Reading a minibinder's interface with a CHRD domain protein

The target is a CHRD domain-containing protein from Actinomycetota, possibly a single domain of it: MNTRRLVVASLVSGSLALAACGADQDPALEVPDDGASTTTAAGGAAGGPTSAEATFGPIELTGANEIPGPGAEEGIGQAHVYLDTDGSICYDFIGIDGLDVPASAAHIHEGGESEAGPVVLPLETPTEGSLDACVADQAELSARIAENPGGFYVNVHNADFPDGAIRGQLES

The starting design is a helical minibinder of 71 residues: QRVDEALIRRVRARAERELAASTDARFRAAAYRVLHRIDLGERNVRALVEFNAQTPSGQRLYARLREVLDQ

Modelled complex:
Amino acid sequence: MNTRRLVVASLVSGSLALAACGADQDPALEVPDDGASTTTAAGGAAGGPTSAEATFGPIELTGANEIPGPGAEEGIGQAHVYLDTDGSICYDFIGIDGLDVPASAAHIHEGGESEAGPVVLPLETPTEGSLDACVADQAELSARIAENPGGFYVNVHNADFPDGAIRGQLES
Amino acid sequence: QRVDEALIRRVRARAERELAASTDARFRAAAYRVLHRIDLGERNVRALVEFNAQTPSGQRLYARLREVLDQ
Repeated sequence: MNTRRLVVASLVSGSLALAACGADQDPALEVPDDGASTTTAAGGAAGGPTSAEATFGPIELTGANEIPGPGAEEGIGQAHVYLDTDGSICYDFIGIDGLDVPASAAHIHEGGESEAGPVVLPLETPTEGSLDACVADQAELSARIAENPGGFYVNVHNADFPDGAIRGQLES
Repeated sequence: QRVDEALIRRVRARAERELAASTDARFRAAAYRVLHRIDLGERNVRALVEFNAQTPSGQRLYARLREVLDQ
């Protein structure tokens, strides 16, 4: 699991020498990261990162992660959370499904893996299963998340699970 | 399944250019997502970009990455 660094692009190297080879021929990739969350201020290359810039995800959202729980037994989905240098917190939900009734709210909460804690950021509700959005002017919360991402989680609520249907920590 | 390392590098380079050129936070976030997943070791970048195109900003980034996906 890599803590730190976010995320960036392909360069064609060596392809000049191999143009005679025909199809796409690659040298070895740069060192890949694990499939776990978290990024770093230095990994992104040209993005101009700060100590607050980071990317978390994929965040696996499940009902088993809810506390008190369980939430929705068949509930699934993914999220990512992005701390941009302009003080925005941006996010997406992808593939929210398995909720018997539509999502009614979504949040970032403060709370560790075994805790339920307060809402710290209301999010747009993923009633259609996928969305993206940003919340401006979040520099203070962004700094708190960057310092301790495992102390925050994303969840989605619905009418059957008003305390939360599916949940995942920003960093596990 | 065969890994296409040149495609990965081209997608990475284009996403970096799009990230550097944009001041739109949602679009920048979509670029960060692609780059982050590649850094975590995603090797099927076509599937990655298609997965991320499920959101409006991911679709806008996909429109820019198509140029290198089809090579």

The site is mostly a face of beta strands. On it the target displays the rings of His80 and Tyr82, the hydrophobic Ile94, Leu131 and Cys134, and the acidic Asp84, Asp92 and Asp132, with Glu53 on a loop. The binder lays its second helix across this face, while its third helix and the start of its fourth meet the target around Ile94 and Asp132. Every structure and outcome here comes from computer prediction, and none from laboratory measurement.

Each mutant is made from the incumbent, the best design so far, and compared with it. Substitutions always refer to the binder.

Binder Leu35, in the second helix, has no lasting contact with the target. What is your verdict on p.Leu35Phe: a help, a hindrance, or neither? A large hindrance, by prediction. The mutant cannot be placed reliably on the target. Perhaps the bigger ring disturbs the binder's own core, but the contacts offer no explanation.

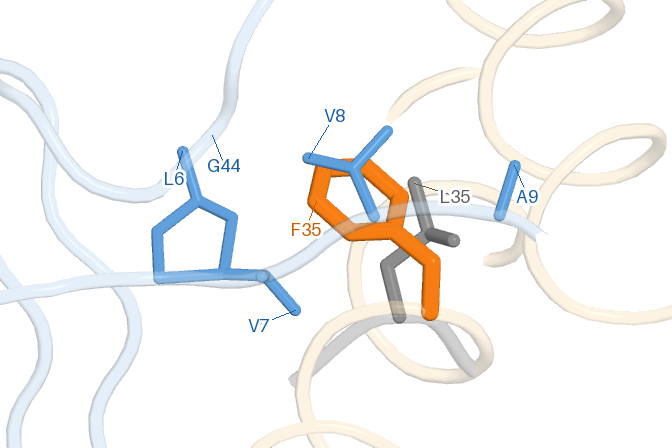
The p.Leu35Phe mutant is laid onto the earlier pose near target Leu6 to Ala9, with the old side chain gray, the new one orange and target residues blue. Only one of the repeated predictions is pictured each time, with dashes for its possible hydrogen bonds; the text counts only contacts that most of the models share.

Binder Arg28, on the same helix, forms a salt bridge with target Asp84. Does p.Arg28Thr gain or lose predicted affinity? It loses a great deal, and no trustworthy binding arrangement emerges. Threonine is short and uncharged, so the likely cost is the ion pair, although its branched side chain also suits helices poorly.

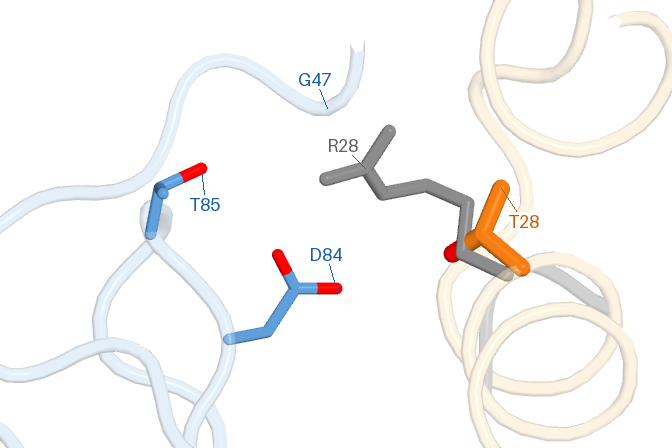
The p.Arg28Thr mutant is laid onto the earlier pose near target Asp84 and Thr85.

Binder Arg10, in the first helix, stays clear of the target, while Ala29, in the second, rests against target Tyr82. Does p.Arg10Leu with p.Ala29Met sacrifice binding strength? No, predicted strength is about preserved, and the incumbent stays. The binder repositions, Leu10 remains out of contact, and Met29 reaches target Tyr82, Cys90, Tyr91 and Asp132. There seems to be room at position 29, but touching more of the target need not mean a better design.

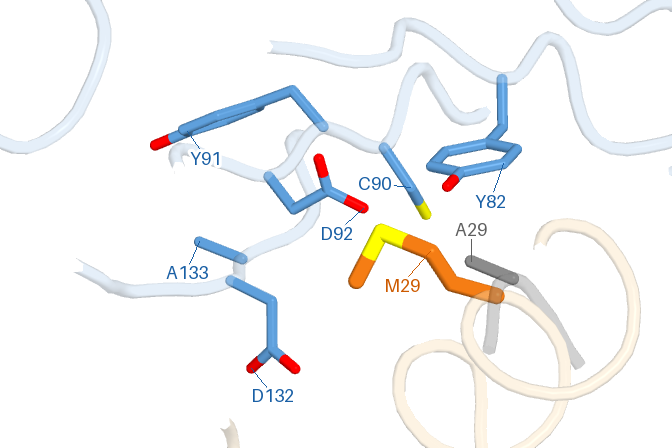
The p.Ala29Met substitution is shown with target Tyr82, Cys90, Tyr91 and Asp132.

Neither Glu5 nor Arg12, at the binder's amino-terminal end, keeps in touch with the target. Could p.Glu5Asn with p.Arg12Leu give a tighter hold? No, the modelled hold is looser, and the binder's position becomes uncertain. The contacts do not explain this, and we cannot say which substitution is responsible.

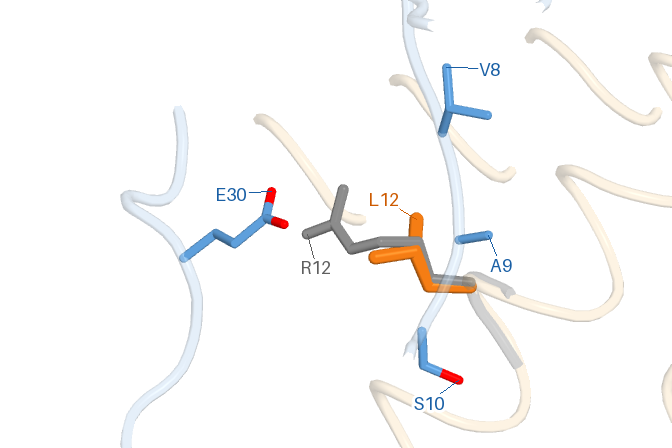
The p.Arg12Leu substitution is shown near target Val8 to Ser10 and Glu30, with the mutant laid onto the earlier pose.

Binder Ala13, in the first helix, lies outside the interface. His36, in the second, leans on target Thr55 and hydrogen-bonds to the backbone of target Gly57. Do we keep or toss p.Ala13Ile with p.His36Met? Toss; predicted binding is far worse, with no dependable placement. Methionine cannot reproduce the imidazole's hydrogen bond, which makes it a suspect, though Ile13 may share the blame.

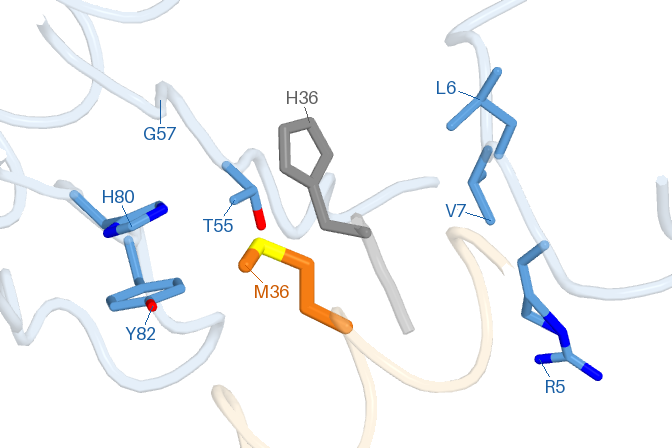
The p.His36Met substitution is shown with target Thr55, Gly57, His80 and Tyr82.

Binder Gly41 sits in a loop with no regular target partner, and Pro56, opening the fourth helix, grazes target Asp132. Would you call p.Gly41Phe with p.Pro56Arg a help, a hindrance, or neither? A large predicted hindrance, leaving the complex poorly defined. Glycine permits unusual turns and proline starts helices well, so either loss might distort the binder.

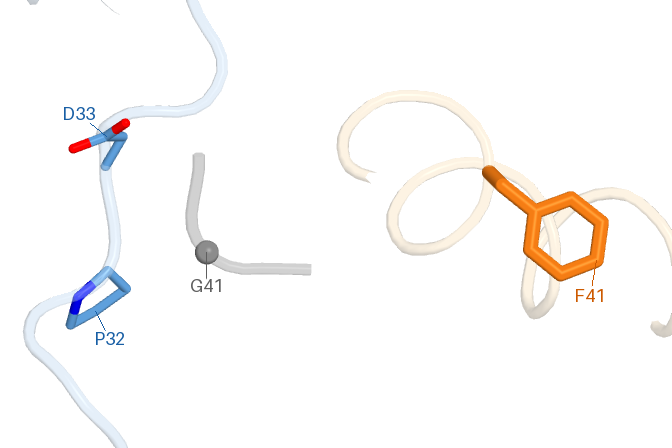
The p.Gly41Phe substitution is shown near target Pro32 and Asp33, with the mutant laid onto the earlier pose.

Binder Ala6, in the first helix, does not engage the target. Does p.Ala6Gly gain or lose affinity? Neither; computed affinity is roughly conserved, and we retain alanine. Gly6 finds no partner either. As the binder resettles, its Tyr32 gains a hydrogen bond to target Asp84 and its Ser57 loses a backbone bond to target Asp132. Contacts can move about without changing the outcome.

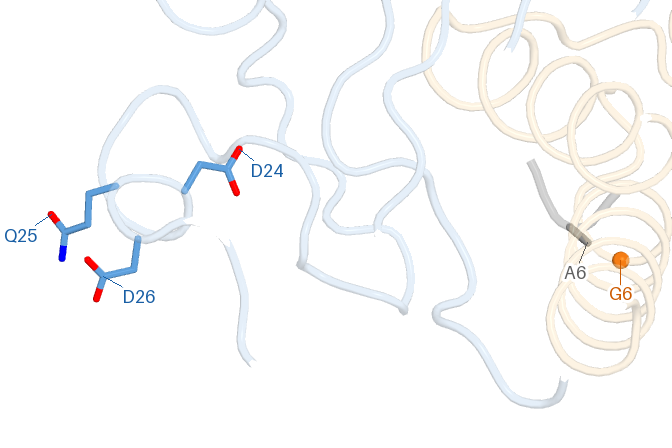
The p.Ala6Gly substitution is shown near target Asp24, Gln25 and Asp26.

Return to binder Ala29, whose methyl group meets target Tyr82. Does p.Ala29Phe sacrifice binding strength? No, predicted strength improves, and this mutant becomes the incumbent. The binder adjusts its position, and the ring lies against target His80, Tyr82, Cys90, Tyr91 and Asp92. A flat, rigid ring plausibly fits this patch better than flexible methionine, though methionine was tried only alongside another substitution.

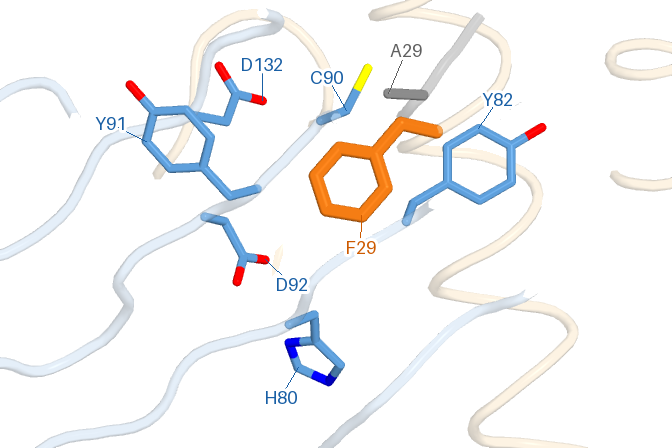
The p.Ala29Phe substitution is shown with target His80, Tyr82, Cys90, Tyr91 and Asp92.

Binder Phe51, in the third helix, now rests on target Ile94. Could p.Phe51Tyr tighten the hold? Yes, the predicted hold is tighter, and we carry Tyr51 forward. The ring stays on Ile94 while the added hydroxyl hydrogen-bonds to target Gln78, although binder Thr55 loses its bond to target Asp132. Tyrosine probably suits a spot where hydrophobic and polar side chains stand together.

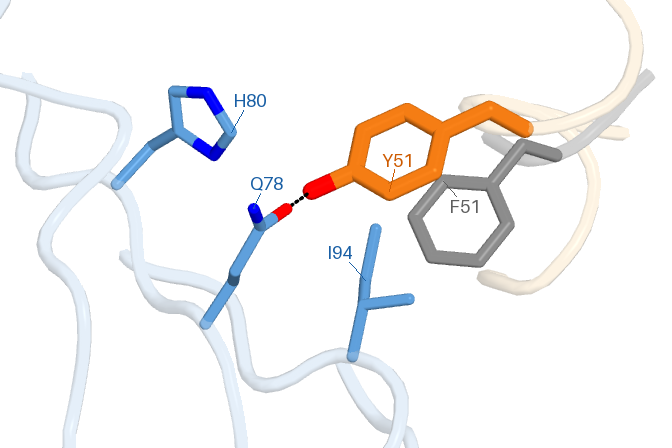
The p.Phe51Tyr substitution is shown with target Gln78, His80 and Ile94.

Binder Tyr32, midway along the second helix, touches target Tyr82 and hydrogen-bonds to target Glu53. Keep or toss p.Tyr32Arg? Keep; modelled binding improves, giving us a new incumbent. The binder takes a new position in which Arg32 still lies against Glu53 and Tyr82, and hydrogen-bonds to target Thr55 and the backbones of target Ala54 and Leu83. The likely advantage is a long stalk that covers the ring, ending in a positive group that can serve several oxygen atoms in an acidic neighborhood.

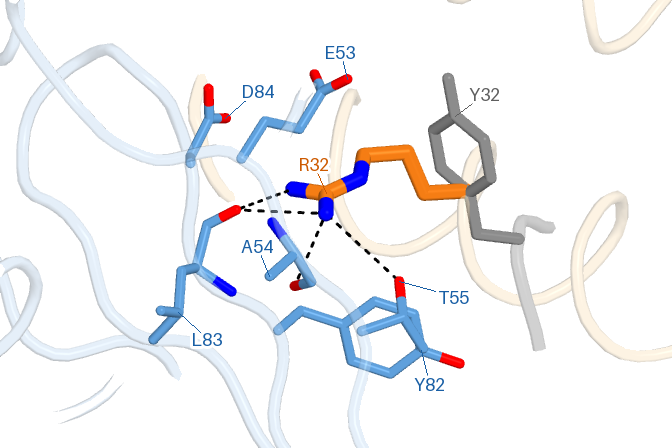
The p.Tyr32Arg substitution is shown with target Glu53, Ala54, Thr55, Tyr82 and Leu83.

Binder Arg37, near the end of that helix, currently forms a salt bridge with target Asp92. Is p.Arg37Gln a help, a hindrance, or neither? A hindrance to predicted binding. Gln37 hydrogen-bonds to target His80 instead, the binder moves, and its Arg28 loses a salt bridge to target Glu53. A neutral amide appears to be a poor exchange for positive charge on this acidic face.

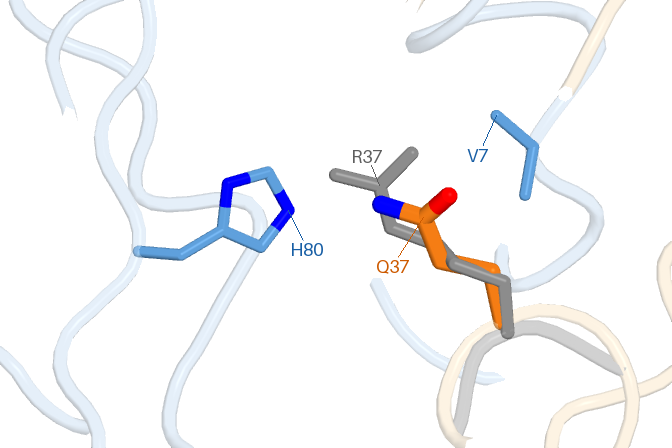
The p.Arg37Gln substitution is shown with target His80 and Val7, with the old binder laid onto the new pose.

Binder Thr55, in the loop before the fourth helix, is again hydrogen-bonded to target Asp132. Does p.Thr55Val gain or lose affinity? It loses heavily in the prediction. Val55 only brushes Asp132, and binder Ser57 loses its backbone bond to that residue too. Valine has nearly the shape of threonine, with a methyl in place of the hydroxyl, so the hydroxyl is very probably what matters.

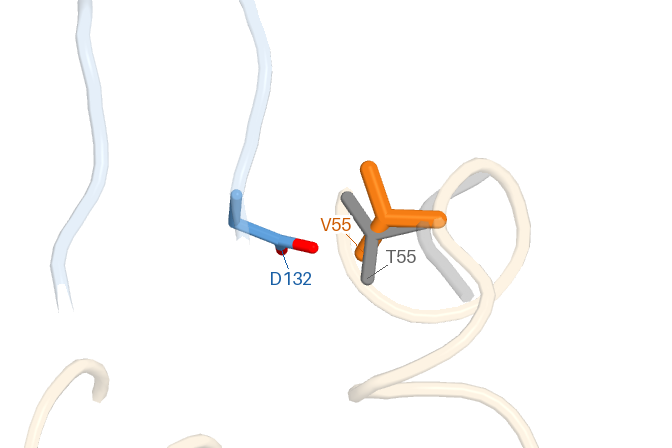
The p.Thr55Val substitution is shown with target Asp132, with the old binder laid onto the new pose.

Binder Arg32 bonds to target Ala54, Thr55 and Leu83, while His36, a helical turn away, bonds to target Gly57 and touches Thr55 and Tyr82. Does p.Arg32Ile with p.His36Leu sacrifice binding strength? Yes, much predicted strength is sacrificed. In the altered arrangement, Ile32 meets target Thr55 and Tyr82, and Leu36 merely skims Thr55, Gly57 and His80. Neither side chain can hydrogen-bond, so hydrophobic contact seems insufficient here, though we cannot divide the loss between them.

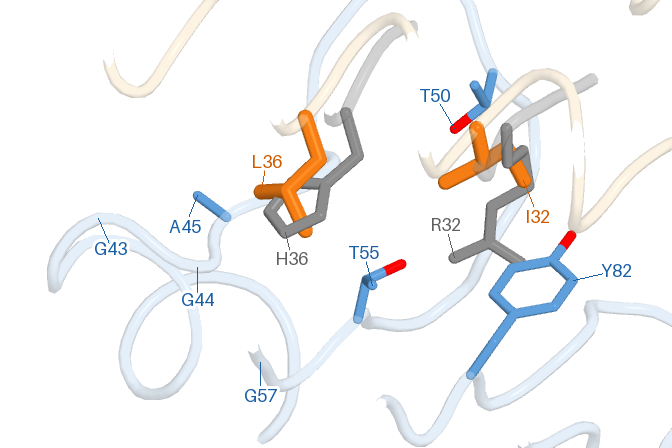
The p.Arg32Ile and p.His36Leu substitutions are shown with target Thr55, Gly57 and Tyr82.

Now take binder His36 alone, with its bond to the backbone of target Gly57. Could p.His36Glu give a tighter hold? No, the computed hold is far looser. Glu36 hydrogen-bonds to target Thr55 but leaves Gly57 and Tyr82, and as the binder shifts, its Arg28 parts from target Glu53 and Asp84. Added negative charge is probably unwelcome. Methionine, leucine and glutamate all lack histidine's ring and its hydrogen-bond donor, which may be the common thread.

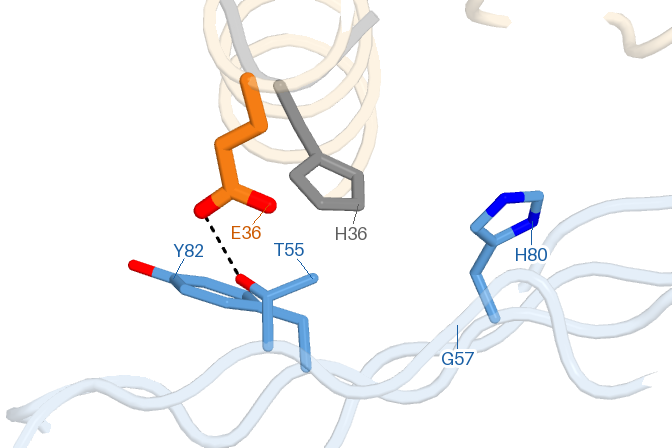
The p.His36Glu substitution is shown with target Thr55, Gly57, His80 and Tyr82.

Binder Ser57, early in the fourth helix, hydrogen-bonds to target Asp132 through both side chain and backbone. Keep or toss p.Ser57Ala? Toss; predicted binding worsens greatly. Ala57 has no lasting target contact, so even the backbone bond disappears. The serine hydroxyl seems to help seat the aspartate against the start of this helix.

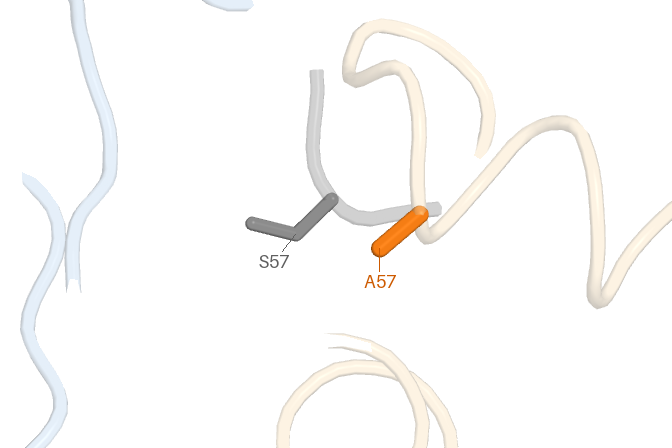
The p.Ser57Ala substitution is shown with the old binder laid onto the new pose and no target residue close enough to draw.

Binder Arg37 pairs with target Asp92, and Tyr51 now only lightly touches target Asp92 and Ile94. What is your verdict on p.Arg37Val with p.Tyr51Phe? A predicted hindrance. Val37 scarcely reaches target His80, Phe51 lies against target Arg4, Gln78 and Ile94, and the displaced binder loses the salt bridges of its Arg28. Both substitutions remove polar groups that earlier comparisons favored, so both may contribute.

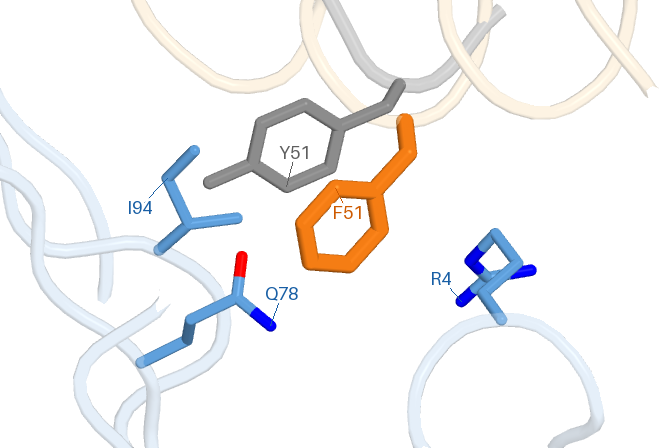
The p.Tyr51Phe substitution is shown with target Arg4, Gln78 and Ile94, with the old binder laid onto the new pose.

Binder Phe29 now covers target Tyr82, Cys90, Tyr91, Asp132 and Cys134, while Arg60, in the fourth helix, has no regular target partner. Does p.Phe29Ala with p.Arg60Ile gain or lose affinity? It gains predicted affinity, and both substitutions enter the incumbent. Ala29 touches just Tyr82, and Ile60 stays off the target. Elsewhere, binder Arg26 gains a bond to the backbone of target Asp132, and Arg32 gives up target Thr55 while gaining a salt bridge to Asp84.

Recall that phenylalanine helped before Tyr51 and Arg32 arrived. Removing it now may let the neighboring arginines settle better, or Ile60 may steady the binder itself. Neither substitution is tested alone in this setting, so neither can claim the credit.

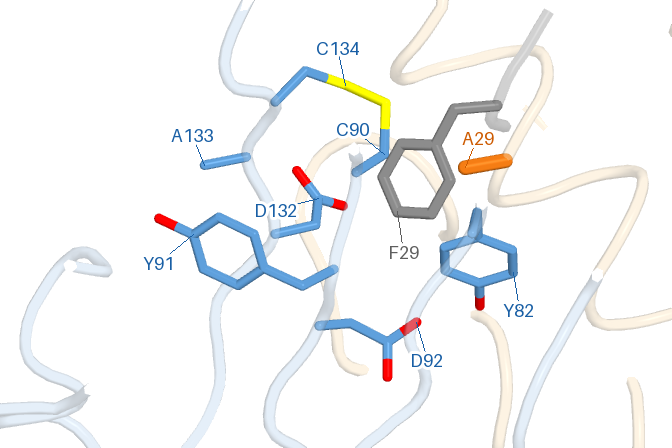
The p.Phe29Ala substitution is shown with target Tyr82, Cys90, Tyr91, Asp132 and Cys134.

Binder Ala29 and Arg32 both touch target Tyr82, and the arginine also engages target Glu53, Ala54, Leu83 and Asp84. Does p.Ala29Gly with p.Arg32Gly sacrifice binding strength? Yes, the expected sacrifice is large. The binder slips, with Gly29 only grazing Tyr82 and Gly32 only grazing target Thr55, and binder Tyr51 leaves target Gln78 and His80. Losing the arginine's bonds is a likely cause, and glycines may also loosen the helix.

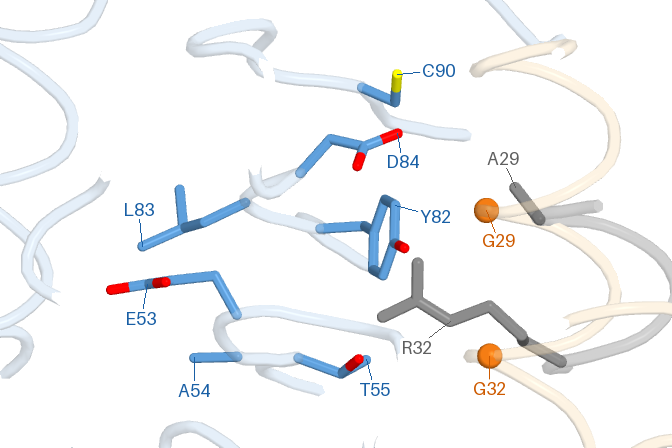
The p.Ala29Gly and p.Arg32Gly substitutions are shown with target Glu53, Thr55, Tyr82, Leu83 and Asp84.

The best design overall carries p.Tyr32Arg, p.Phe51Tyr and p.Arg60Ile, with alanine restored at position 29. It is predicted to bind far better than the start, with a confidently modelled interface.

Its sequence is: QRVDEALIRRVRARAERELAASTDARFRAAARRVLHRIDLGERNVRALVEYNAQTPSGQILYARLREVLDQ

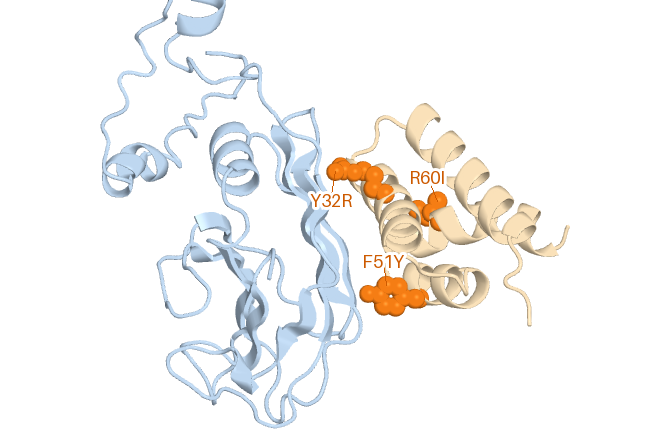
The whole final complex is shown with the target pale blue, the binder pale orange and the side chains that differ from the start as orange spheres.

So what does this target want? The predictions favor a helix that presents arginines to its acidic face. Binder Arg28 pairs with target Glu53 and Asp84, and Arg32 lies along target Tyr82 while bonding to Asp84 and nearby backbone. Arg26 and Arg33 pair with target Asp132 and Asp92, though neither is tested by substitution. Arginine is also preferred at binder position 37, even though it ends up against target Pro58 without its salt bridge.

The predictions also favor well-placed polar groups: binder His36 for the backbone of target Gly57, Tyr51 for target Gln78 and Ile94, and the hydroxyls of Thr55 and Ser57 for target Asp132. Binder position 29 can accommodate alanine or phenylalanine, with the better choice apparently depending on the rest of the design. They disfavor stripping those hydroxyls, placing an acid at position 36, and trading the interface arginines for short or hydrophobic side chains. Positions without target contacts deserve care too, since a substitution such as p.Leu35Phe can undo the modelled complex.